Engineer: The target is a thioredoxin family protein from Mammaliicoccus, possibly one domain of it, and the binder is a nanobody.

Target sequence: MTKNLLFGSPTCQPCKALKEKLVDLGYEFEYVDCAETPDMAAKYGVMSTPTLIKVDENGATIKRVTGQGAAFAMAQEDK

Starting nanobody: QVQLVESGGGLAQAGGSLRLSCAASGRSLSDYVVAWFRQPPGKEREFVAAGLWILGRTYYADSVKGRFTISRDNAKNTVYLQMNSLKPEDTAVYYCAARDYGYYSGYYEDTYWGQGTQVTVSS

The predicted pose of the binder on its target:
Amino acid sequence: MTKNLLFGSPTCQPCKALKEKLVDLGYEFEYVDCAETPDMAAKYGVMSTPTLIKVDENGATIKRVTGQGAAFAMAQEDK
Amino acid sequence: QVQLVESGGGLAQAGGSLRLSCAASGRSLSDYVVAWFRQPPGKEREFVAAGLWILGRTYYADSVKGRFTISRDNAKNTVYLQMNSLKPEDTAVYYCAARDYGYYSGYYEDTYWGQGTQVTVSS
Repeated sequence: MTKNLLFGSPTCQPCKALKEKLVDLGYEFEYVDCAETPDMAAKYGVMSTPTLIKVDENGATIKRVTGQGAAFAMAQEDK
Repeated sequence: QVQLVESGGGLAQAGGSLRLSCAASGRSLSDYVVAWFRQPPGKEREFVAAGLWILGRTYYADSVKGRFTISRDNAKNTVYLQMNSLKPEDTAVYYCAARDYGYYSGYYEDTYWGQGTQVTVSS
């Protein structure tokens, strides 16, 4: 019952590239636009994008990484 | 640019209280999300609390909820972390960070970090 949250923003080019790579990988995630929902970004302390966070069923953080390369590596490892 | 300076750290007993300050110069923190992070000895930096001041909202990590309170003083351009019911596991270097999440900030929004203030809680 875990969920993957990918935090990004409308002007973040690495976020767009990462989102496409994760779709191609078949990795399941919810995209969170920090500009549309800044309260979600603040809730998880997202200070840079992209940030990939795995949460449990209660929304608690299991694992987080920041940056396109680290996030893709985390997704590959998690598959 | 924004410069952030943390202060108020020190030695506390378990069950005691401390108040940390994050003073900003350059720009007003009203337009920023301000967050506190901490790095316990030998561990990675972890999220503690955040203030989204433009919406008047605050957020806390589960481990500190009910014990810590983030607040601000606009006139002093300062954000506070009131830490009550301190535990030895709260021992860490505490950092404040600021970032503008708005659409109008552009793609290359900078995140500003302070240099940190040490908090040590003895049993």

Where is the site?

Analyst: It centres on the target's helical P38, D39, A41, A42 and K43, and the following loop, G45 to M47. Numbering is sequential along each chain, with no antibody scheme. All structures and binding outcomes here are computed predictions, not measurements. Each candidate is compared with the parent sequence, the best design so far.

Engineer: How does the binder fare with Y59→N and R99→K?

Analyst: Y59 in CDR2 rests on the target's D39, A42 and K43, while R99 in CDR3 packs on M47 and hydrogen-bonds to its backbone. Predicted affinity is lower. No reliable pose emerges, and either mutation could be responsible.

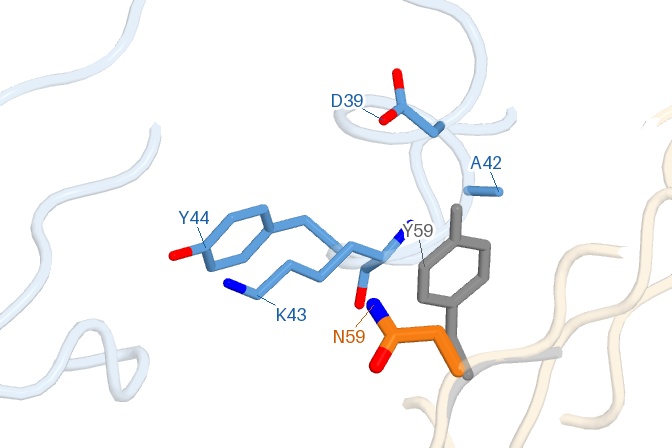
Y59→N overlaid on the parent's pose near D39, A42 and K43, with the old side chain gray, the new one orange and target residues blue. These views use one predicted model apiece and draw its polar contacts as dashes; only those that persist from model to model count as bonds in the text.

Engineer: What about L55→R in CDR2?

Analyst: L55 has no lasting contact with the target. Predicted affinity is higher, so this becomes the parent sequence. The arginine lies against P38 and forms a salt bridge with D39, the likely source of the gain. The binder's Y59 also gains a hydrogen bond to D39, and its W113 reaches M47.

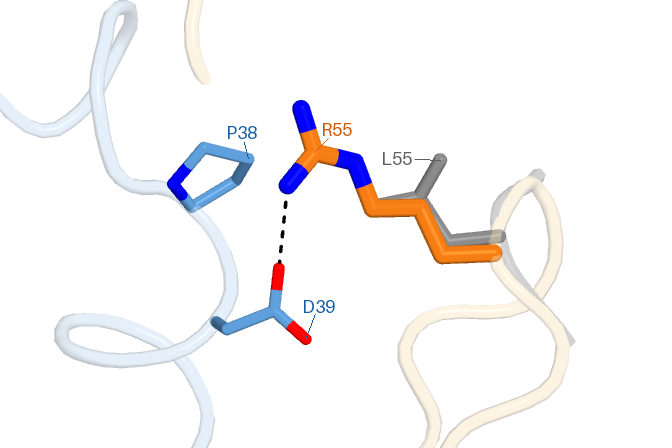
L55→R beside the target's P38 and D39.

Engineer: And R55→Y?

Analyst: That replaces the arginine touching P38 and D39. Predicted affinity is much lower, and the pose is uncertain. Tyrosine cannot form the salt bridge, and its rigid ring may fit poorly.

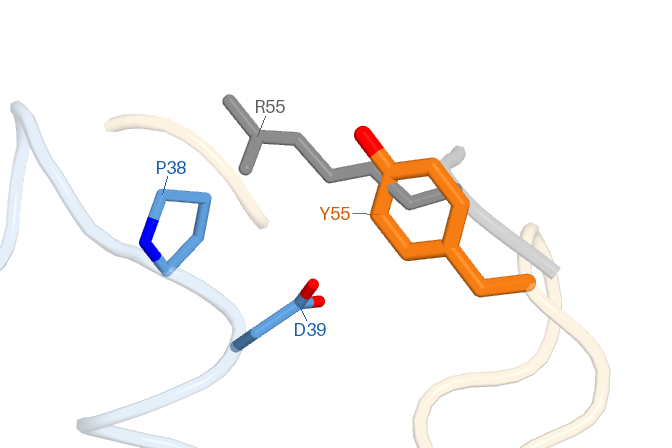
R55→Y with the target's P38 and D39.

Engineer: What does R99→M do?

Analyst: R99 holds the target's M47 through packing and a backbone hydrogen bond. Methionine gives far lower predicted affinity, with no dependable pose. Its side chain cannot donate that bond and apparently offers nothing to compensate.

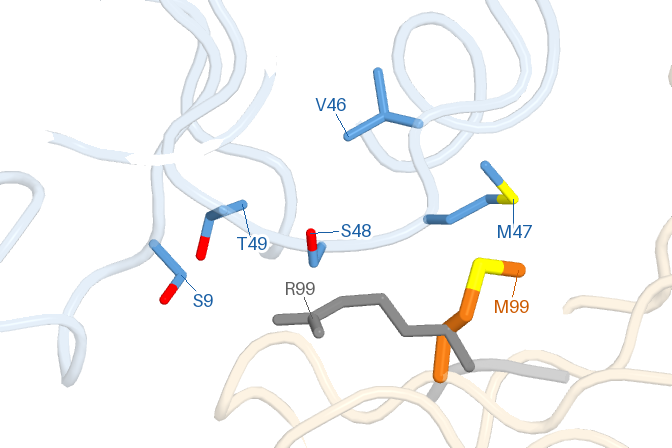
R99→M near the target's V46, M47 and S48.

Engineer: Suppose R99→Y comes with G106→D, also in CDR3.

Analyst: R99 has those same M47 contacts, and G106 grazes the target's T11. Predicted affinity is lower. Y99 packs on V46 and M47 without the hydrogen bond, D106 still only grazes T11, and the binder's A97 loses M47. The ring may crowd this spot, but the two effects cannot be separated.

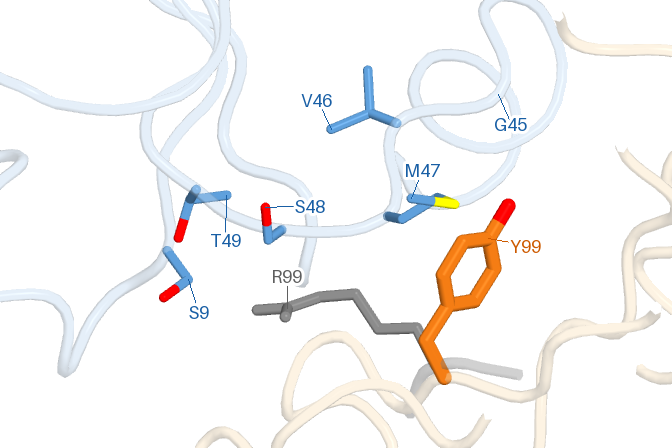
R99→Y near the target's G45, V46 and M47.

Engineer: How about Y101→V with T111→W in CDR3?

Analyst: Y101 covers the target's C34, P38, A41, A42 and V46, and hydrogen-bonds to the V46 backbone. T111 packs on M47 and bonds to its backbone. The pair has much lower predicted affinity and no trustworthy pose. Losing the broad ring or adding tryptophan's bulk could each explain it.

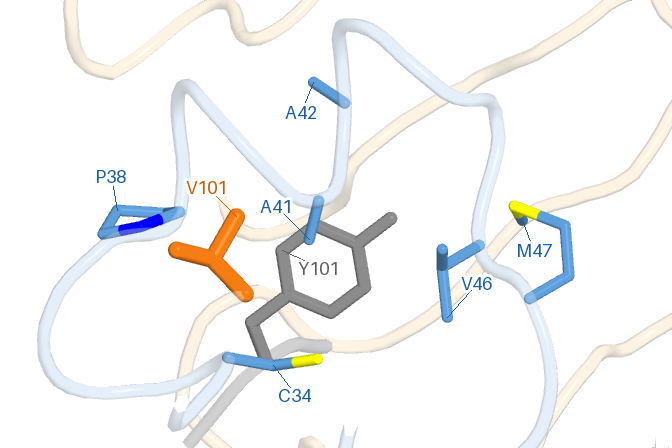
Y101→V overlaid on the parent's pose near P38, A41, A42 and V46.

Engineer: And R55→Q with Y101→T?

Analyst: These replace the salt bridge to D39 and the ring spanning P38 to V46. Predicted affinity comes out lower. The pose shifts, Q55 only brushes P38 and D39, and T101 keeps no stable contact. Both losses probably contribute.

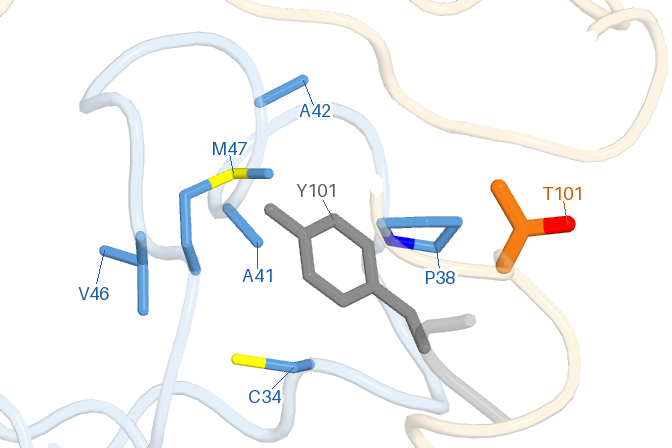
Y101→T near the target's P38, A41, A42 and V46.

Engineer: What happens with V33→M and R99→V?

Analyst: V33 in CDR1 touches the target's A42, and R99 still holds M47. Predicted affinity is higher, and both mutations carry forward. M33 reaches A42 and M47, V99 packs on M47, and the binder's framework F47 gains the target's Y44. Snug nonpolar packing may make up for the lost hydrogen bond, though neither mutation is tested alone.

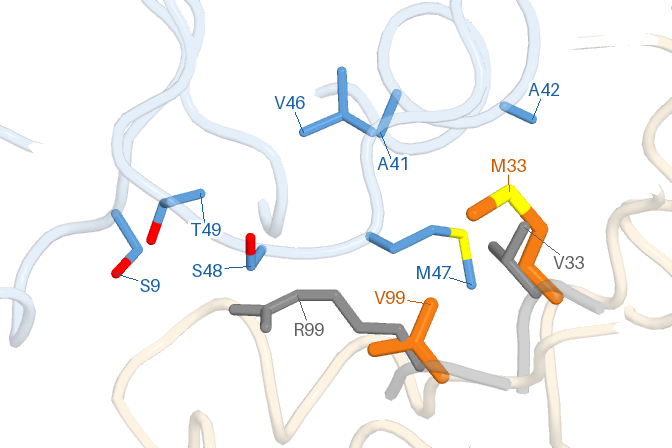
V33→M and R99→V around the target's A42, V46 and M47.

Engineer: What about Y59→S?

Analyst: Y59 lies across D39, A42 and K43 and hydrogen-bonds to D39. With serine, predicted affinity is far lower. S59 bonds to the A42 and K43 backbones and touches K43, but the binder's F37, F47 and A50 each lose a contact. New hydrogen bonds seemingly cannot replace the ring's coverage.

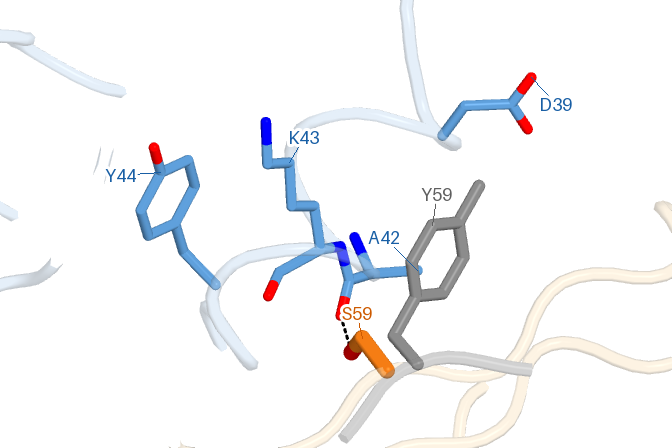
Y59→S beside the target's D39, A42 and K43.

Engineer: Take D31→T with Y104→F.

Analyst: D31 in CDR1 has no regular target contact. Y104 in CDR3 touches C34 and hydrogen-bonds to the V46 backbone. This candidate has higher predicted affinity and becomes the parent sequence. T31 stays clear of the target, while F104 packs on C34, M47, S48 and T49. Dropping the hydroxyl may let the ring settle against the loop, although T31 could help indirectly.

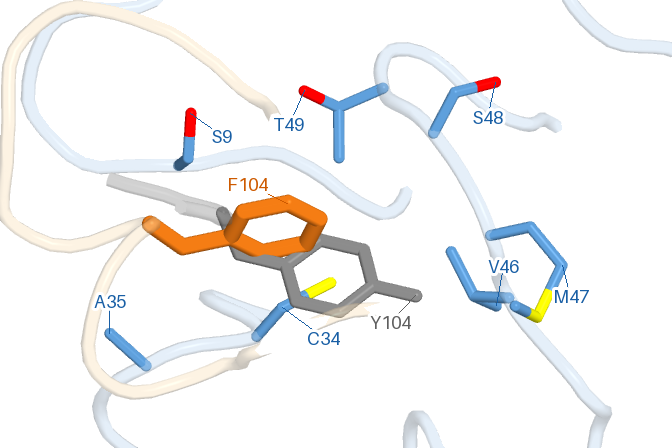
Y104→F among the target's C34, M47, S48 and T49.

Engineer: And A98→F with F104→M?

Analyst: A98 in CDR3 just brushes M47, and F104 has the packing just described. Predicted affinity is much lower. F98 adds no real contact. M104 gains backbone hydrogen bonds to S9 and T11 but loses M47, as does the binder's A97. Thinner packing on M47 is a plausible cause, with the blame unresolved.

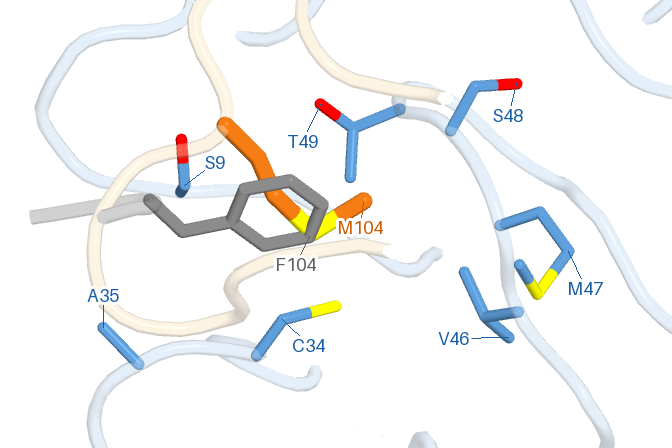
F104→M near the target's S9, C34, M47 and T49.

Engineer: How do Y59→R and A98→G compare?

Analyst: Y59 covers D39, A42 and K43, whereas A98 hardly meets M47. Together the mutations leave predicted affinity far lower, without a convincing pose. Arginine may be repelled by the target's K43, and glycine may loosen CDR3.

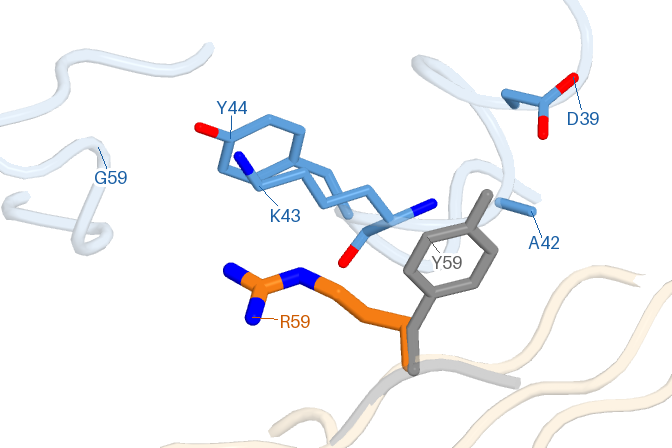
Y59→R overlaid on the parent's pose near D39, A42 and K43.

Engineer: What does L52→S do in CDR2?

Analyst: L52 sits against the target's P38, D39 and A42. Predicted affinity is a great deal lower. Serine only skims D39, the binder's R55 loses P38, and Y59 and Y101 each lose a hydrogen bond. Leucine probably both fills this space and steadies its neighbours.

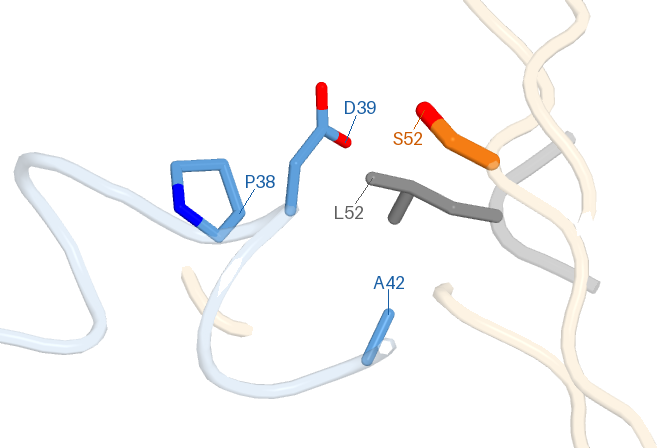
L52→S facing the target's P38, D39 and A42.

Engineer: And L52→I with A35→S?

Analyst: L52 has those three helix contacts, and A35 in CDR1 lightly touches M47. This candidate has much lower predicted affinity. S35 packs on M47 and I52 keeps P38 and A42, but I52 misses D39 and the binder's Y101 loses several contacts. Isoleucine's branching may fit badly, or serine's hydroxyl may be unwelcome beside methionine.

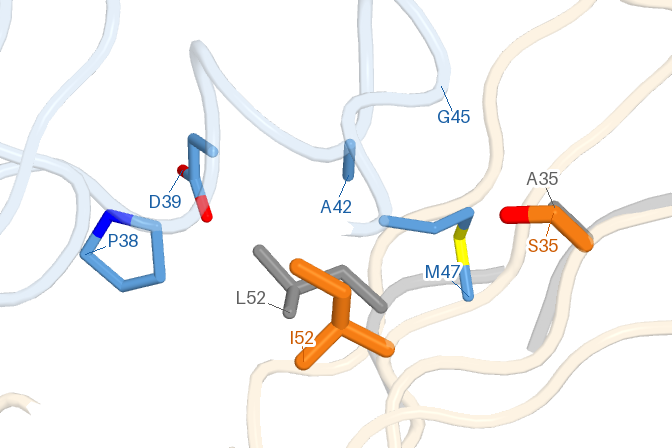
L52→I and A35→S near the target's P38, D39, A42 and M47.

Engineer: What about Y108→E in CDR3?

Analyst: Y108 makes no consistent target contact. Predicted affinity is higher, so the mutation is kept. E108 only grazes S48 and T66, and the binder's M33 and Y101 lose some contacts, so the contacts do not explain the gain.

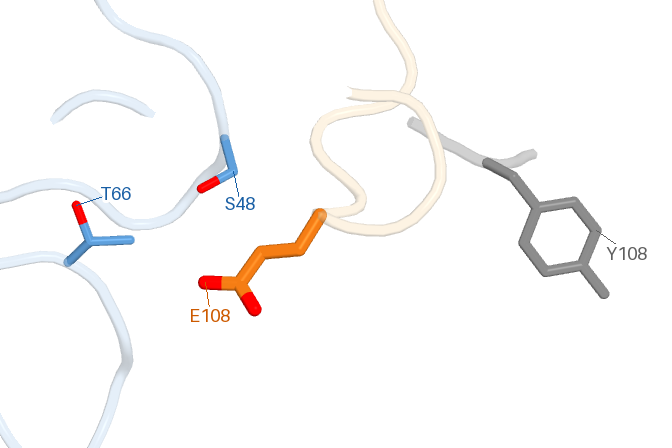
Y108→E near the target's S48 and T66, with the earlier binder overlaid on the new pose.

Engineer: And F104→K?

Analyst: F104 now packs on the target's S9, C34, M47 and T49. Lysine makes predicted affinity far lower. It holds no steady contact, and the binder's Y101 loses P38 and A42. A charged, flexible chain probably suits this uncharged patch poorly.

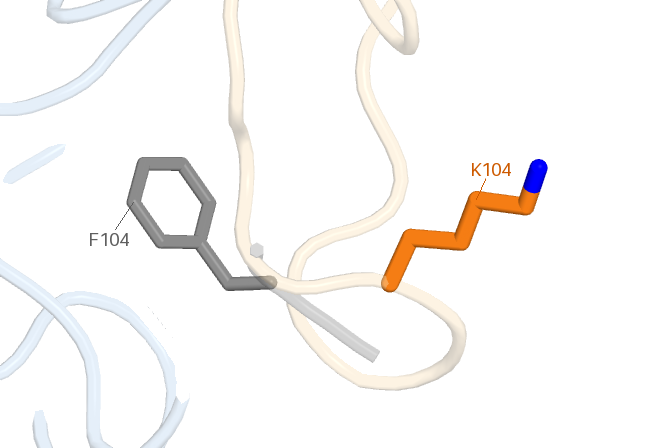
F104→K with the earlier binder overlaid on the new pose and no target residue close enough to draw.

Engineer: Which design is best overall?

Analyst: The one carrying D31→T, V33→M, L55→R, R99→V, Y104→F and Y108→E. Its predicted affinity is far higher than the starting nanobody's, and its modelled interface is confident.

Final sequence: QVQLVESGGGLAQAGGSLRLSCAASGRSLSTYMVAWFRQPPGKEREFVAAGLWIRGRTYYADSVKGRFTISRDNAKNTVYLQMNSLKPEDTAVYYCAAVDYGYFSGYEEDTYWGQGTQVTVSS

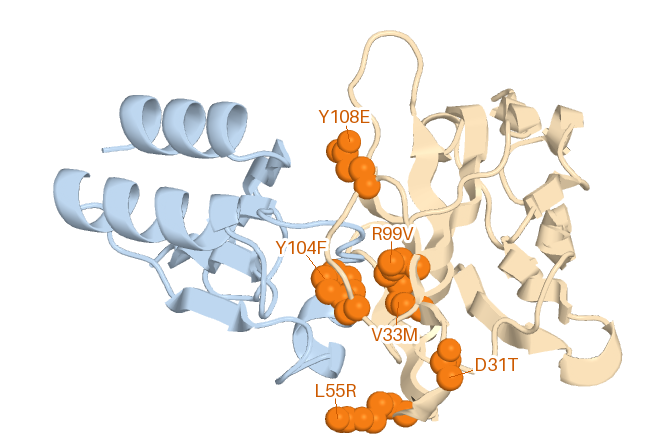
The final complex, with the target pale blue, the binder pale orange and the mutated side chains as orange spheres.

Engineer: So what does this target want from a binder?

Analyst: The predictions favor broad, mostly nonpolar packing with one well-placed charge. Against the target's helix, they favor the binder's leucine at 52, tyrosines at 59 and 101, and arginine at 55 to pair with D39. Around the target's M47, they favor the binder's F37, A97, V99, T111 and W113, with M33 nearby on A42 and G45, and phenylalanine at 104 reaching C34 and T49. Glutamate at 108 is favored for unclear reasons. They disfavor shrinking 52 or 59, removing the charge at 55, or putting lysine at 104. Smaller residues at 101 also fare poorly, though only seen in paired mutations, and extra hydrogen bonds do not appear to repay lost packing.